The target is a protein from Oxalobacteraceae that contains a response regulator receiver domain, and the sequence here may cover only that domain.

Target sequence: MTQPAPLRVLFIDDDEFVLDCFLVMAKHSNPFWQVRAAPDHHAGLDIAGEFMPHVISTDVGQMPKPGLSFARSIRRDQQLKNIFLIAVTGWCDPASMGEIDNAGFDVHLTKPVEYKLFIQHIQACALVRSMLR

The binder is an 82-residue miniprotein that starts as: QISKEEERGIYFIQLLELYAESGLLESEEQFLSYRKKGVAFYNYYSGDYDDEFDENYTDEEVKELEKELFEIAKDMLKILRQ

This is the structural model for those sequences.
């Protein structure tokens, strides 16, 4: 049995306080996780190419919902297409949920995000990775 | 759709809970004081008033509360990062 590589997690949100909370909460939950933050989807895509995260959590944003374009970009990139994508969204109507699914998100979480649930989804990804290696 | 202030209020309360679980609070009184402020801030922006526990804040009072909450949050984040 080989030791799994540390999980790499990227948080994207335009609110610096929210990012700081997510970073601290993730490192507290598992200090071996490598965590990065990006203030927008352009920076997030650049960081994804360099950091190669296993998990990206991103807000979807207000209309025109730039998180959807971001997810499509991830899924079209041969090196990034298998990243586990978590949408963090205030949109809960059926049409918006369909858009989120069609863009390639694996999970959506309704704002405000419960810390415990958020970490559980990230931990589940880490577990699946260790079992498949 | 929630406002940024509502969202920040919720994350403040969750950050406070993590800080308490980490054994970093000085007292239960400190926890209750910070939690009361966080809930008041959230309730002002959410419109989710509880007649028994909510106070009517003026806009000026909420601005001071927000400033105080973010100073508390900055201190908690700084310590949690150590």
């Amino acid at each position: 049995m080989t030791q799994p590589a540390p999980l790499r997690v990227l948080f994207i949100d335009d609110d610096e306080f929210v990012l700081d909370c997510f970073l601290v909460m993730a490192k507290h939950s598992n200090p071996f996780w490598q965590v990065r933050a990006a203030p927008d989807h352009h920076a997030g895509l650049d960081i994804a190419g360099e950091f190669m995260p296993h998990v990206i959590s991103t807000d979807v944003g207000q209309m025109p919902k730039p998180g959807l374009s971001f997810a499509r970009s991830i899924r079209r990139d041969q090196q990034l297409k298998n990243i586990f994508l978590i949408a963090v969204t205030g949109w809960c109507d059926p049409a918006s949920m369909g858009e989120i699914d069609n863009a390639g998100f694996d999970v959506h979480l309704t704002k405000p995000v419960e810390y415990k649930l958020f970490i559980q989804h990230i931990q589940a990804c880490a577990l699946v990775r260790s079992m498949l290696r | 759709q929630i406002s940024k202030e509502e969202e920040r209020g919720i994350y403040f309360i969750q950050l406070l809970e993590l800080y308490a679980e980490s054994g970093l609070l000085e007292s239960e009184e400190q926890f209750l004081s910070y939690r009361k402020k966080g809930v008041a801030f959230y309730n002002y922006y959410s419109g989710d008033y509880d007649d028994e526990f909510d106070e009517n804040y003026t806009d000026e009072e909420v601005k001071e509360l927000e400033k105080e909450l973010f100073e508390i949050a900055k201190d908690m984040l700084k310590i949690l990062r150590q």

The site on the target is a helical face running from Phe17 to His28, together with nearby loops that carry Asp15 and the stretch from Lys111 to Glu114, just before Tyr115. The binder meets it mainly through its first and third helices. Every structure and effect on binding described here is computed, not measured. Each step mutates the current lead, the best design so far, and is compared with it.

## Step 1: K4R and L77F

In complex with the target, the variant with K4R and L77F is predicted to have higher affinity. On the binder's first helix, Lys4 forms a salt bridge with the target's Asp14. Arginine, with its broader charged group, also reaches Asp13, Asp15 and Asp59, though it comes close to the like-charged Lys111.

On the third helix, Leu77 rests against the target's Phe17, Asp20 and Val24, and the larger phenylalanine adds Cys21. The binder's Arg81 also settles against Val24. Either mutation could account for the gain, and both are carried forward.

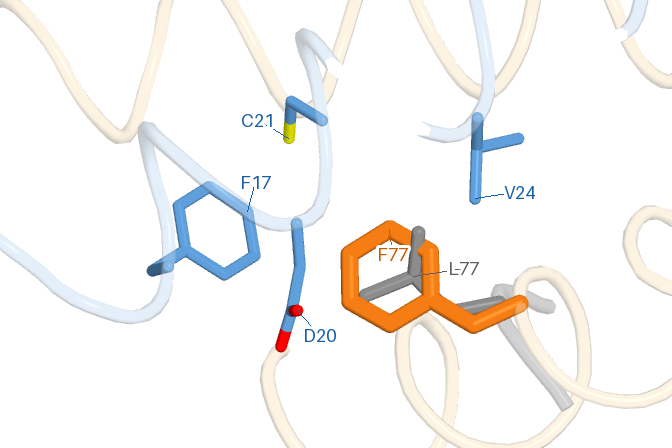
L77F beside the target's Phe17, Asp20, Cys21 and Val24, with the old side chain in gray, the new one in orange and target residues in blue. These views use one predicted model apiece and draw its polar contacts as dashes; the text counts only contacts that most of the models share.

## Step 2: E7S and L15F

If E7S and L15F are made, the binder is expected to bind much worse. Its Glu7, on the first helix, lies against the target's Val18 and Lys111 and forms a salt bridge with the latter. The short serine only grazes Lys111, and the binder's Arg4 loses Asp13 and Asp59.

Further along that helix, phenylalanine at 15 makes firmer contact with the target's Val24 than leucine does. Lost packing at 7 or added bulk at 15 may be responsible. The lead is unchanged.

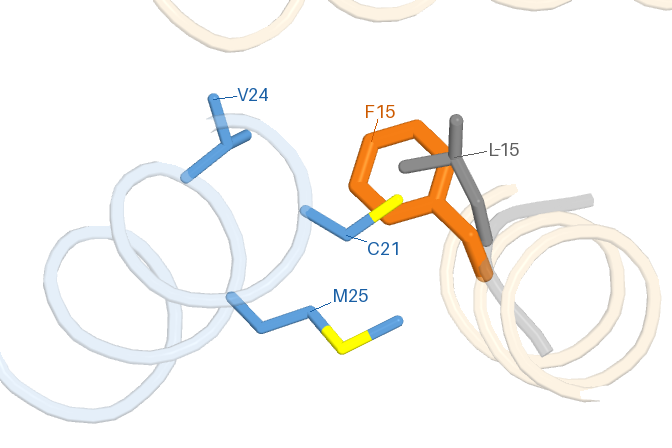
L15F with the target's Cys21, Val24 and Met25.

## Step 3: E7I and L80P

E7I with L80P is likely a large setback for predicted binding. Isoleucine at 7 still touches the target's Lys111 but gives up the salt bridge and Val18, and the binder's Arg4 again loses Asp13 and Asp59. On the third helix, proline forfeits Leu80's contact with the target's Val24.

Proline lacks a backbone NH and tends to disrupt helices, so it is a plausible culprit, but the two effects cannot be separated. Neither mutation is kept.

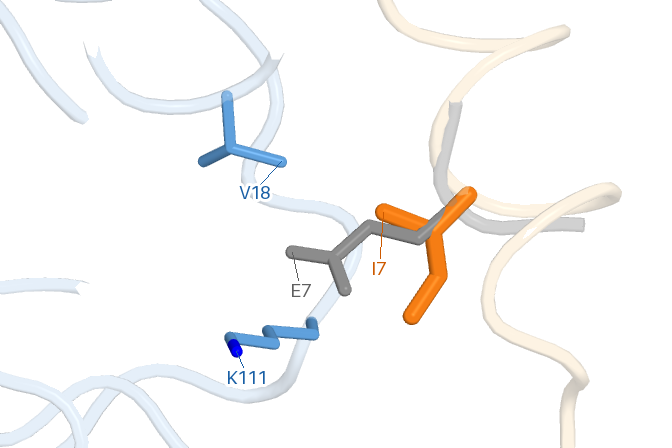
E7I with the target's Val18 and Lys111.

## Step 4: R4F and R8E

Against the current lead, R4F with R8E comes out far worse in the model. Phenylalanine at 4 makes no lasting contact where arginine meets the target's aspartates. One helical turn on, the binder's Arg8 forms a salt bridge with the target's Asp15 and leans on Phe17. Glutamate keeps Phe17 but puts a negative charge beside Asp15.

Together the mutations probably spoil the charge match with this acidic patch, and both are dropped.

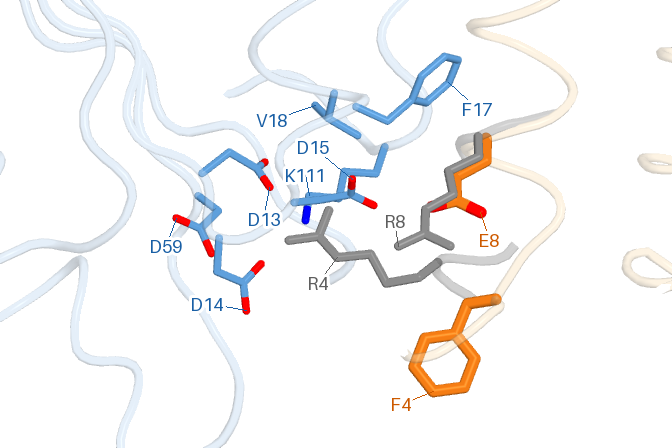
R4F and R8E with the target's Asp13, Asp14, Asp15, Phe17, Val18, Asp59 and Lys111.

## Step 5: R8W and S22Y

The variant with R8W and S22Y has sharply reduced predicted affinity. Tryptophan cannot make Arg8's salt bridge to the target's Asp15, and the much larger tyrosine replaces a first-helix serine that hydrogen bonds to the target's His28.

The binder can no longer be placed with confidence, so the new contacts are unknown. Losing a polar interaction or adding bulk could be the cause. The lead stands.

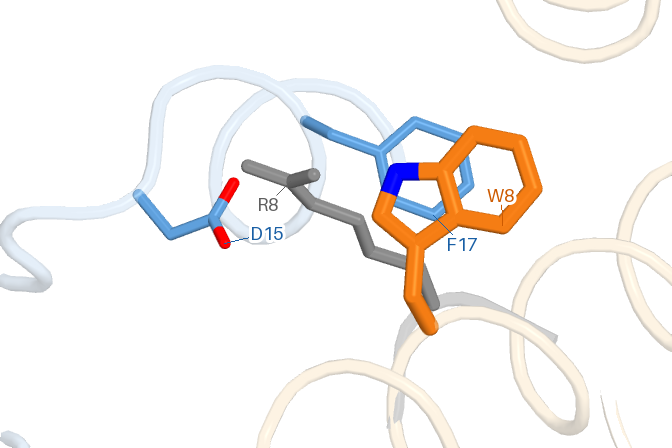
R8W with the target's Asp15 and Phe17.

## Step 6: I10L and F70L

With I10L and F70L, the binder is predicted to bind about equally well. On the first helix, leucine at 10 sits against the target's Pro112 just as isoleucine does. On the third, leucine at 70 loses phenylalanine's contact with the target's Phe17, and the binder's Phe77 slips off Val24.

These losses seem to cost little, or are offset in a way the contacts do not show. The current lead is retained.

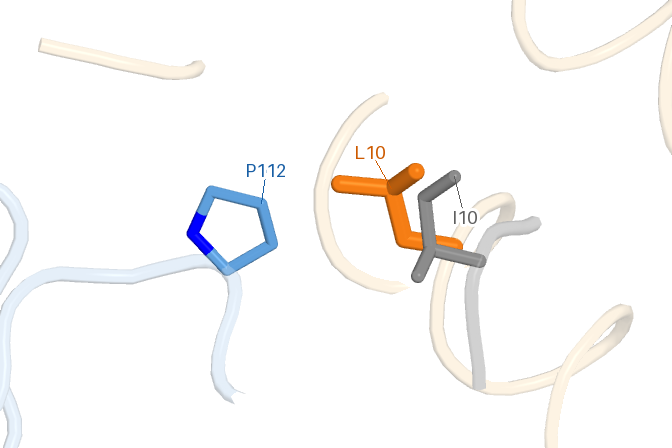
I10L with the target's Pro112.

## Step 7: I2R and E21Y

I2R with E21Y is likely a major setback for modelled affinity. Ile2, in the binder's opening loop, lies against the target's Lys111 and Pro112, whereas arginine keeps only Pro112. The binder's Arg4 also loses Asp13 and Asp59. On the first helix, Glu21 only brushes the target's Lys116, and tyrosine finds no partner.

An extra positive charge near Lys111 may be unwelcome, but these modest changes do not clearly explain so large a drop. Both mutations are discarded.

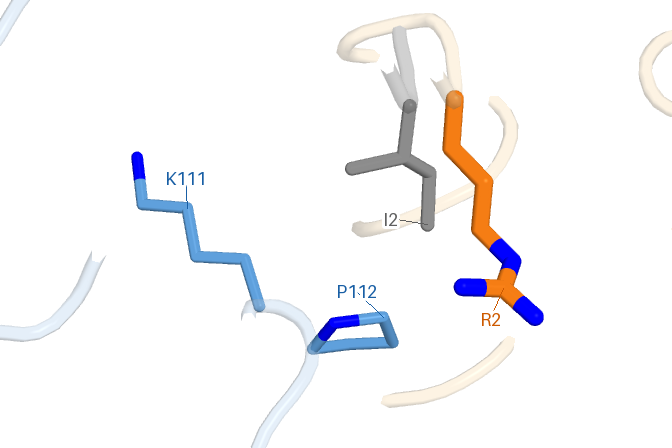
I2R with the target's Lys111 and Pro112.

## Step 8: S33E and D54Y

Compared with the current lead, S33E with D54Y gives equivalent predicted binding. Position 33 is on the binder's second helix and 54 is in a loop. Neither holds a contact with the target before or after, which probably explains the lack of effect. The lead stays as it is.

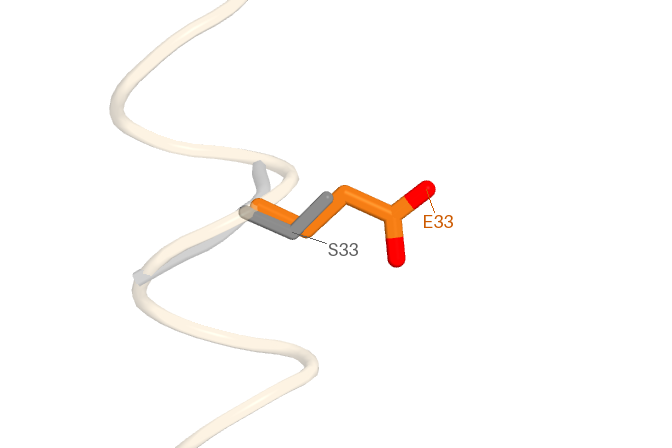
S33E, with no target residue close enough to be drawn.

## Step 9: R4K and L15R

The variant with R4K and L15R is computed to lose a great deal of affinity. No reliable placement emerges, so its contacts cannot be read.

Lysine at 4 is already present in the starting design, where it pairs with the target's Asp14. That casts suspicion on arginine at 15, which replaces a leucine near the target's nonpolar Val24 and Met25 with a charge. This remains an inference, and neither mutation is kept.

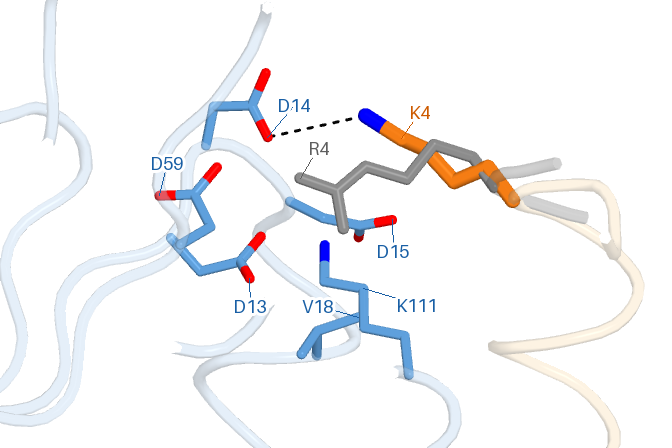
R4K with the target's Asp13, Asp14, Asp15, Val18, Asp59 and Lys111.

## Step 10: E7L

If E7L is made, the binder is expected to bind better. Glu7 has a salt bridge to the target's Lys111 and touches Val18, but it also sits near the like-charged Asp13. Leucine gives up the bridge and Val18, removes the repulsion, and rests on both Lys111 and Pro112.

A lysine's long carbon chain and a proline ring suit a hydrophobic partner. Reaching Pro112, which serine and isoleucine at 7 do not, may be what helps. The binder's Arg4 loses Asp13 and Asp59 here too, so that loss alone is unlikely to explain the earlier drops. E7L joins the lead.

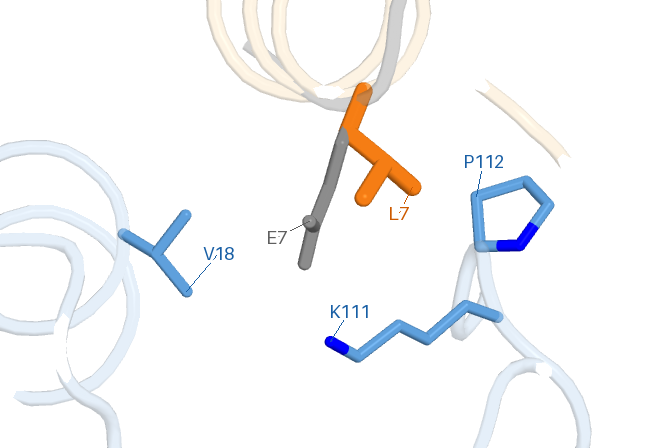
E7L with the target's Val18, Lys111 and Pro112.

## Step 11: I10A and F70M

I10A with F70M is likely an improvement in predicted binding. Alanine at 10 still touches the target's Pro112, and methionine at 70 keeps the contact with Phe17 that leucine loses. The new contact is elsewhere: the binder's Tyr11 now reaches Phe17 too.

A smaller side chain at 10 or a more flexible one at 70 may let the helices seat more closely. The credit cannot be divided, and both are carried forward.

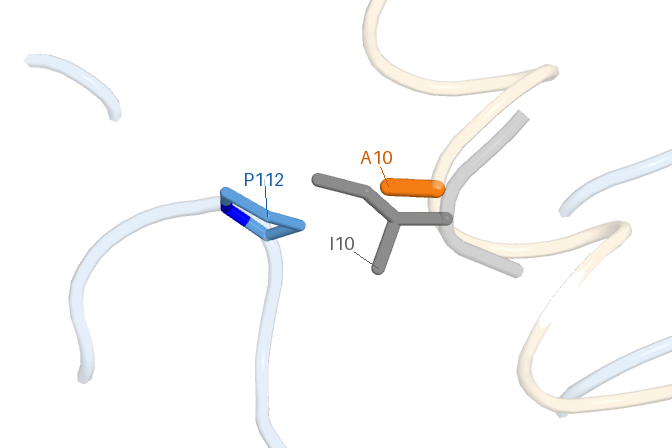
I10A with the target's Pro112.

## Step 12: A10I and L18G

Relative to the current lead, A10I with L18G is modelled to bind worse. The restored isoleucine still meets the target's Pro112, but the binder's Tyr11 leaves Phe17. Leu18, on the first helix, lies against the target's Met25, His28 and Tyr115. Glycine has no side chain to fill that space and also tends to loosen helices.

New contacts elsewhere, including a salt bridge from the binder's Glu21 to the target's Lys116, apparently do not compensate. Neither mutation is adopted.

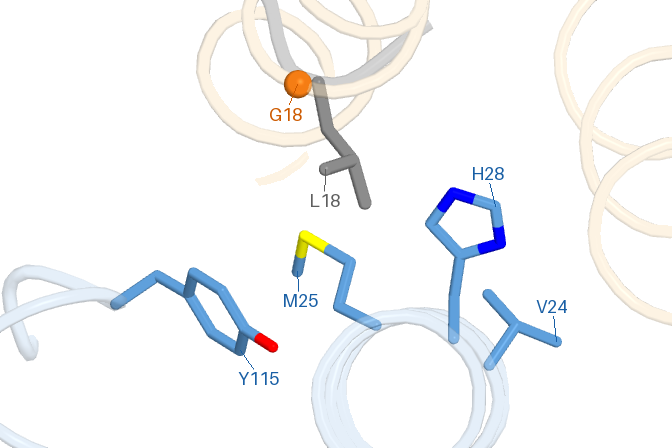
L18G with the target's Val24, Met25, His28 and Tyr115.

## Step 13: Q14K

In the complex, Q14K is predicted to reduce affinity greatly. Gln14, on the binder's first helix, hydrogen bonds to the target's backbone at Val113 and Tyr115. Lysine trades this for a salt bridge with Glu114, while the binder's Tyr11 loses Val113 and its Leu18 loses Tyr115.

Glutamine's amide can both donate and accept hydrogen bonds, whereas lysine only donates. Those backbone bonds probably hold the helix in register, so Gln14 stays.

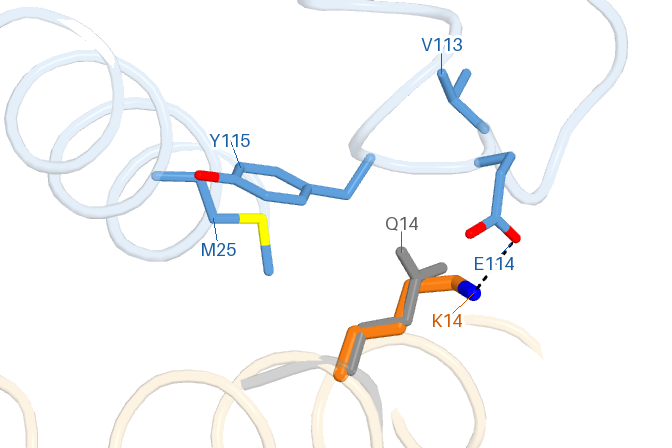
Q14K with the target's Met25, Val113, Glu114 and Tyr115.

## Step 14: Q1L and F77R

If Q1L and F77R are made, predicted binding is weaker. At the binder's N-terminus, leucine rests on the target's Gly90 and Trp91, which glutamine only skims. Arginine at 77 keeps Asp20 and Val24 but loses Phe17 and Cys21. The binder's Tyr11 also leaves Phe17, and its Leu15 leaves Cys21.

Thinner hydrophobic packing around 77 probably outweighs any gain at the terminus. The lead is unchanged.

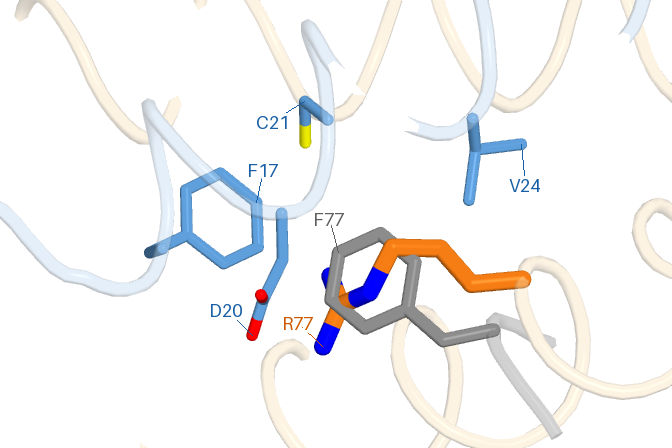
F77R with the target's Phe17, Asp20, Cys21 and Val24.

## Step 15: F77K

F77K is likely a large setback for computed affinity. Lysine keeps the target's Asp20, Cys21 and Val24 and adds a salt bridge to Asp20, but it loses Phe17. As with arginine, the binder's Tyr11 comes off Phe17 and its Leu15 comes off Cys21.

This single mutation suggests that the aromatic ring and the packing around it are worth more than a charge pair. Phe77 is kept.

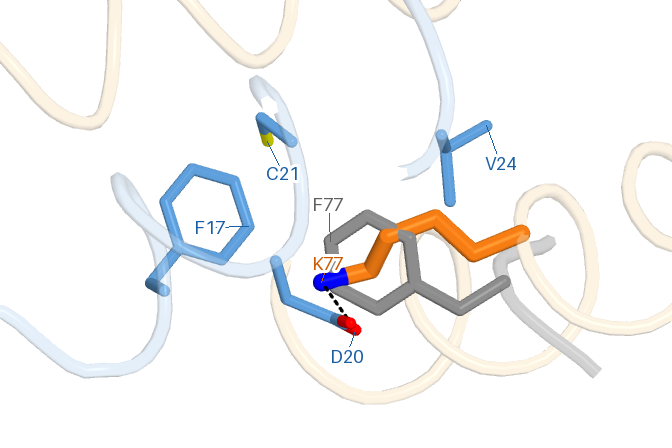
F77K with the target's Phe17, Asp20, Cys21 and Val24.

## Step 16: L7Q and A73V

Set against the current lead, L7Q with A73V is far worse in predicted binding. Glutamine at 7 keeps the target's Lys111 but loses Pro112. On the third helix, Ala73 touches the target's Phe17, and valine extends to Asp20 and Cys21 as well.

Despite some new contacts, the binder's Tyr11 and Phe77 both lose Phe17, and its Leu18 loses Met25. Valine may crowd its neighbours, though the loss at 7 could matter as much. Neither mutation is kept.

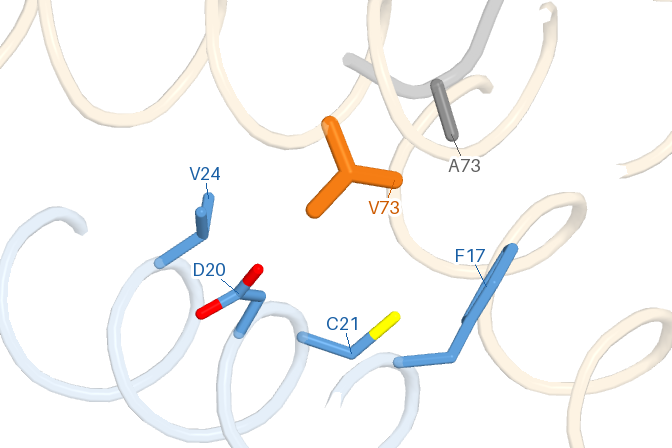
A73V with the target's Phe17, Asp20, Cys21 and Val24.

## The resulting design

The best design is the lead from step 11, carrying K4R, E7L, I10A, F70M and L77F. It is predicted to bind far better than the starting design, with a confidently modelled interface.

Final sequence: QISREELRGAYFIQLLELYAESGLLESEEQFLSYRKKGVAFYNYYSGDYDDEFDENYTDEEVKELEKELMEIAKDMFKILRQ

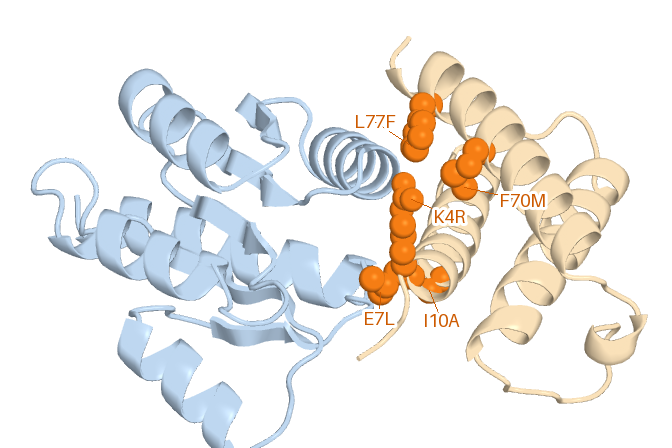
The whole final complex, with the target in pale blue, the binder in pale orange and the side chains that differ from the start as orange spheres.

## What this target wants

The predictions favor close, mostly hydrophobic packing around the target's Phe17, supplied by the binder's Tyr11, Met70, Ala73 and Phe77. Position 77 does best with an aromatic ring, while 73 may need to stay small. Along the same target helix, the binder's Leu15, Leu80 and Leu18 cover Cys21, Val24, and Met25 with His28, respectively.

At the target's Lys111 and Pro112, the favored binder has leucine at 7, supported by Ile2 and Ala10. Its Gln14 and Tyr11 hydrogen bond to the target backbone just beyond. Salt bridges run from the binder's Arg8 to Asp15 and from its Arg81 to Asp20. Arg4 is retained but is not among the final design's steady contacts, so its contribution is uncertain.

The clearest predicted penalties come from trading Gln14's hydrogen bonds or Phe77's packing for a salt bridge. Paired mutations also caution, less directly, against negative charge facing the target's aspartates, a charged or bulky residue at 15, and glycine or proline in the contacting helices.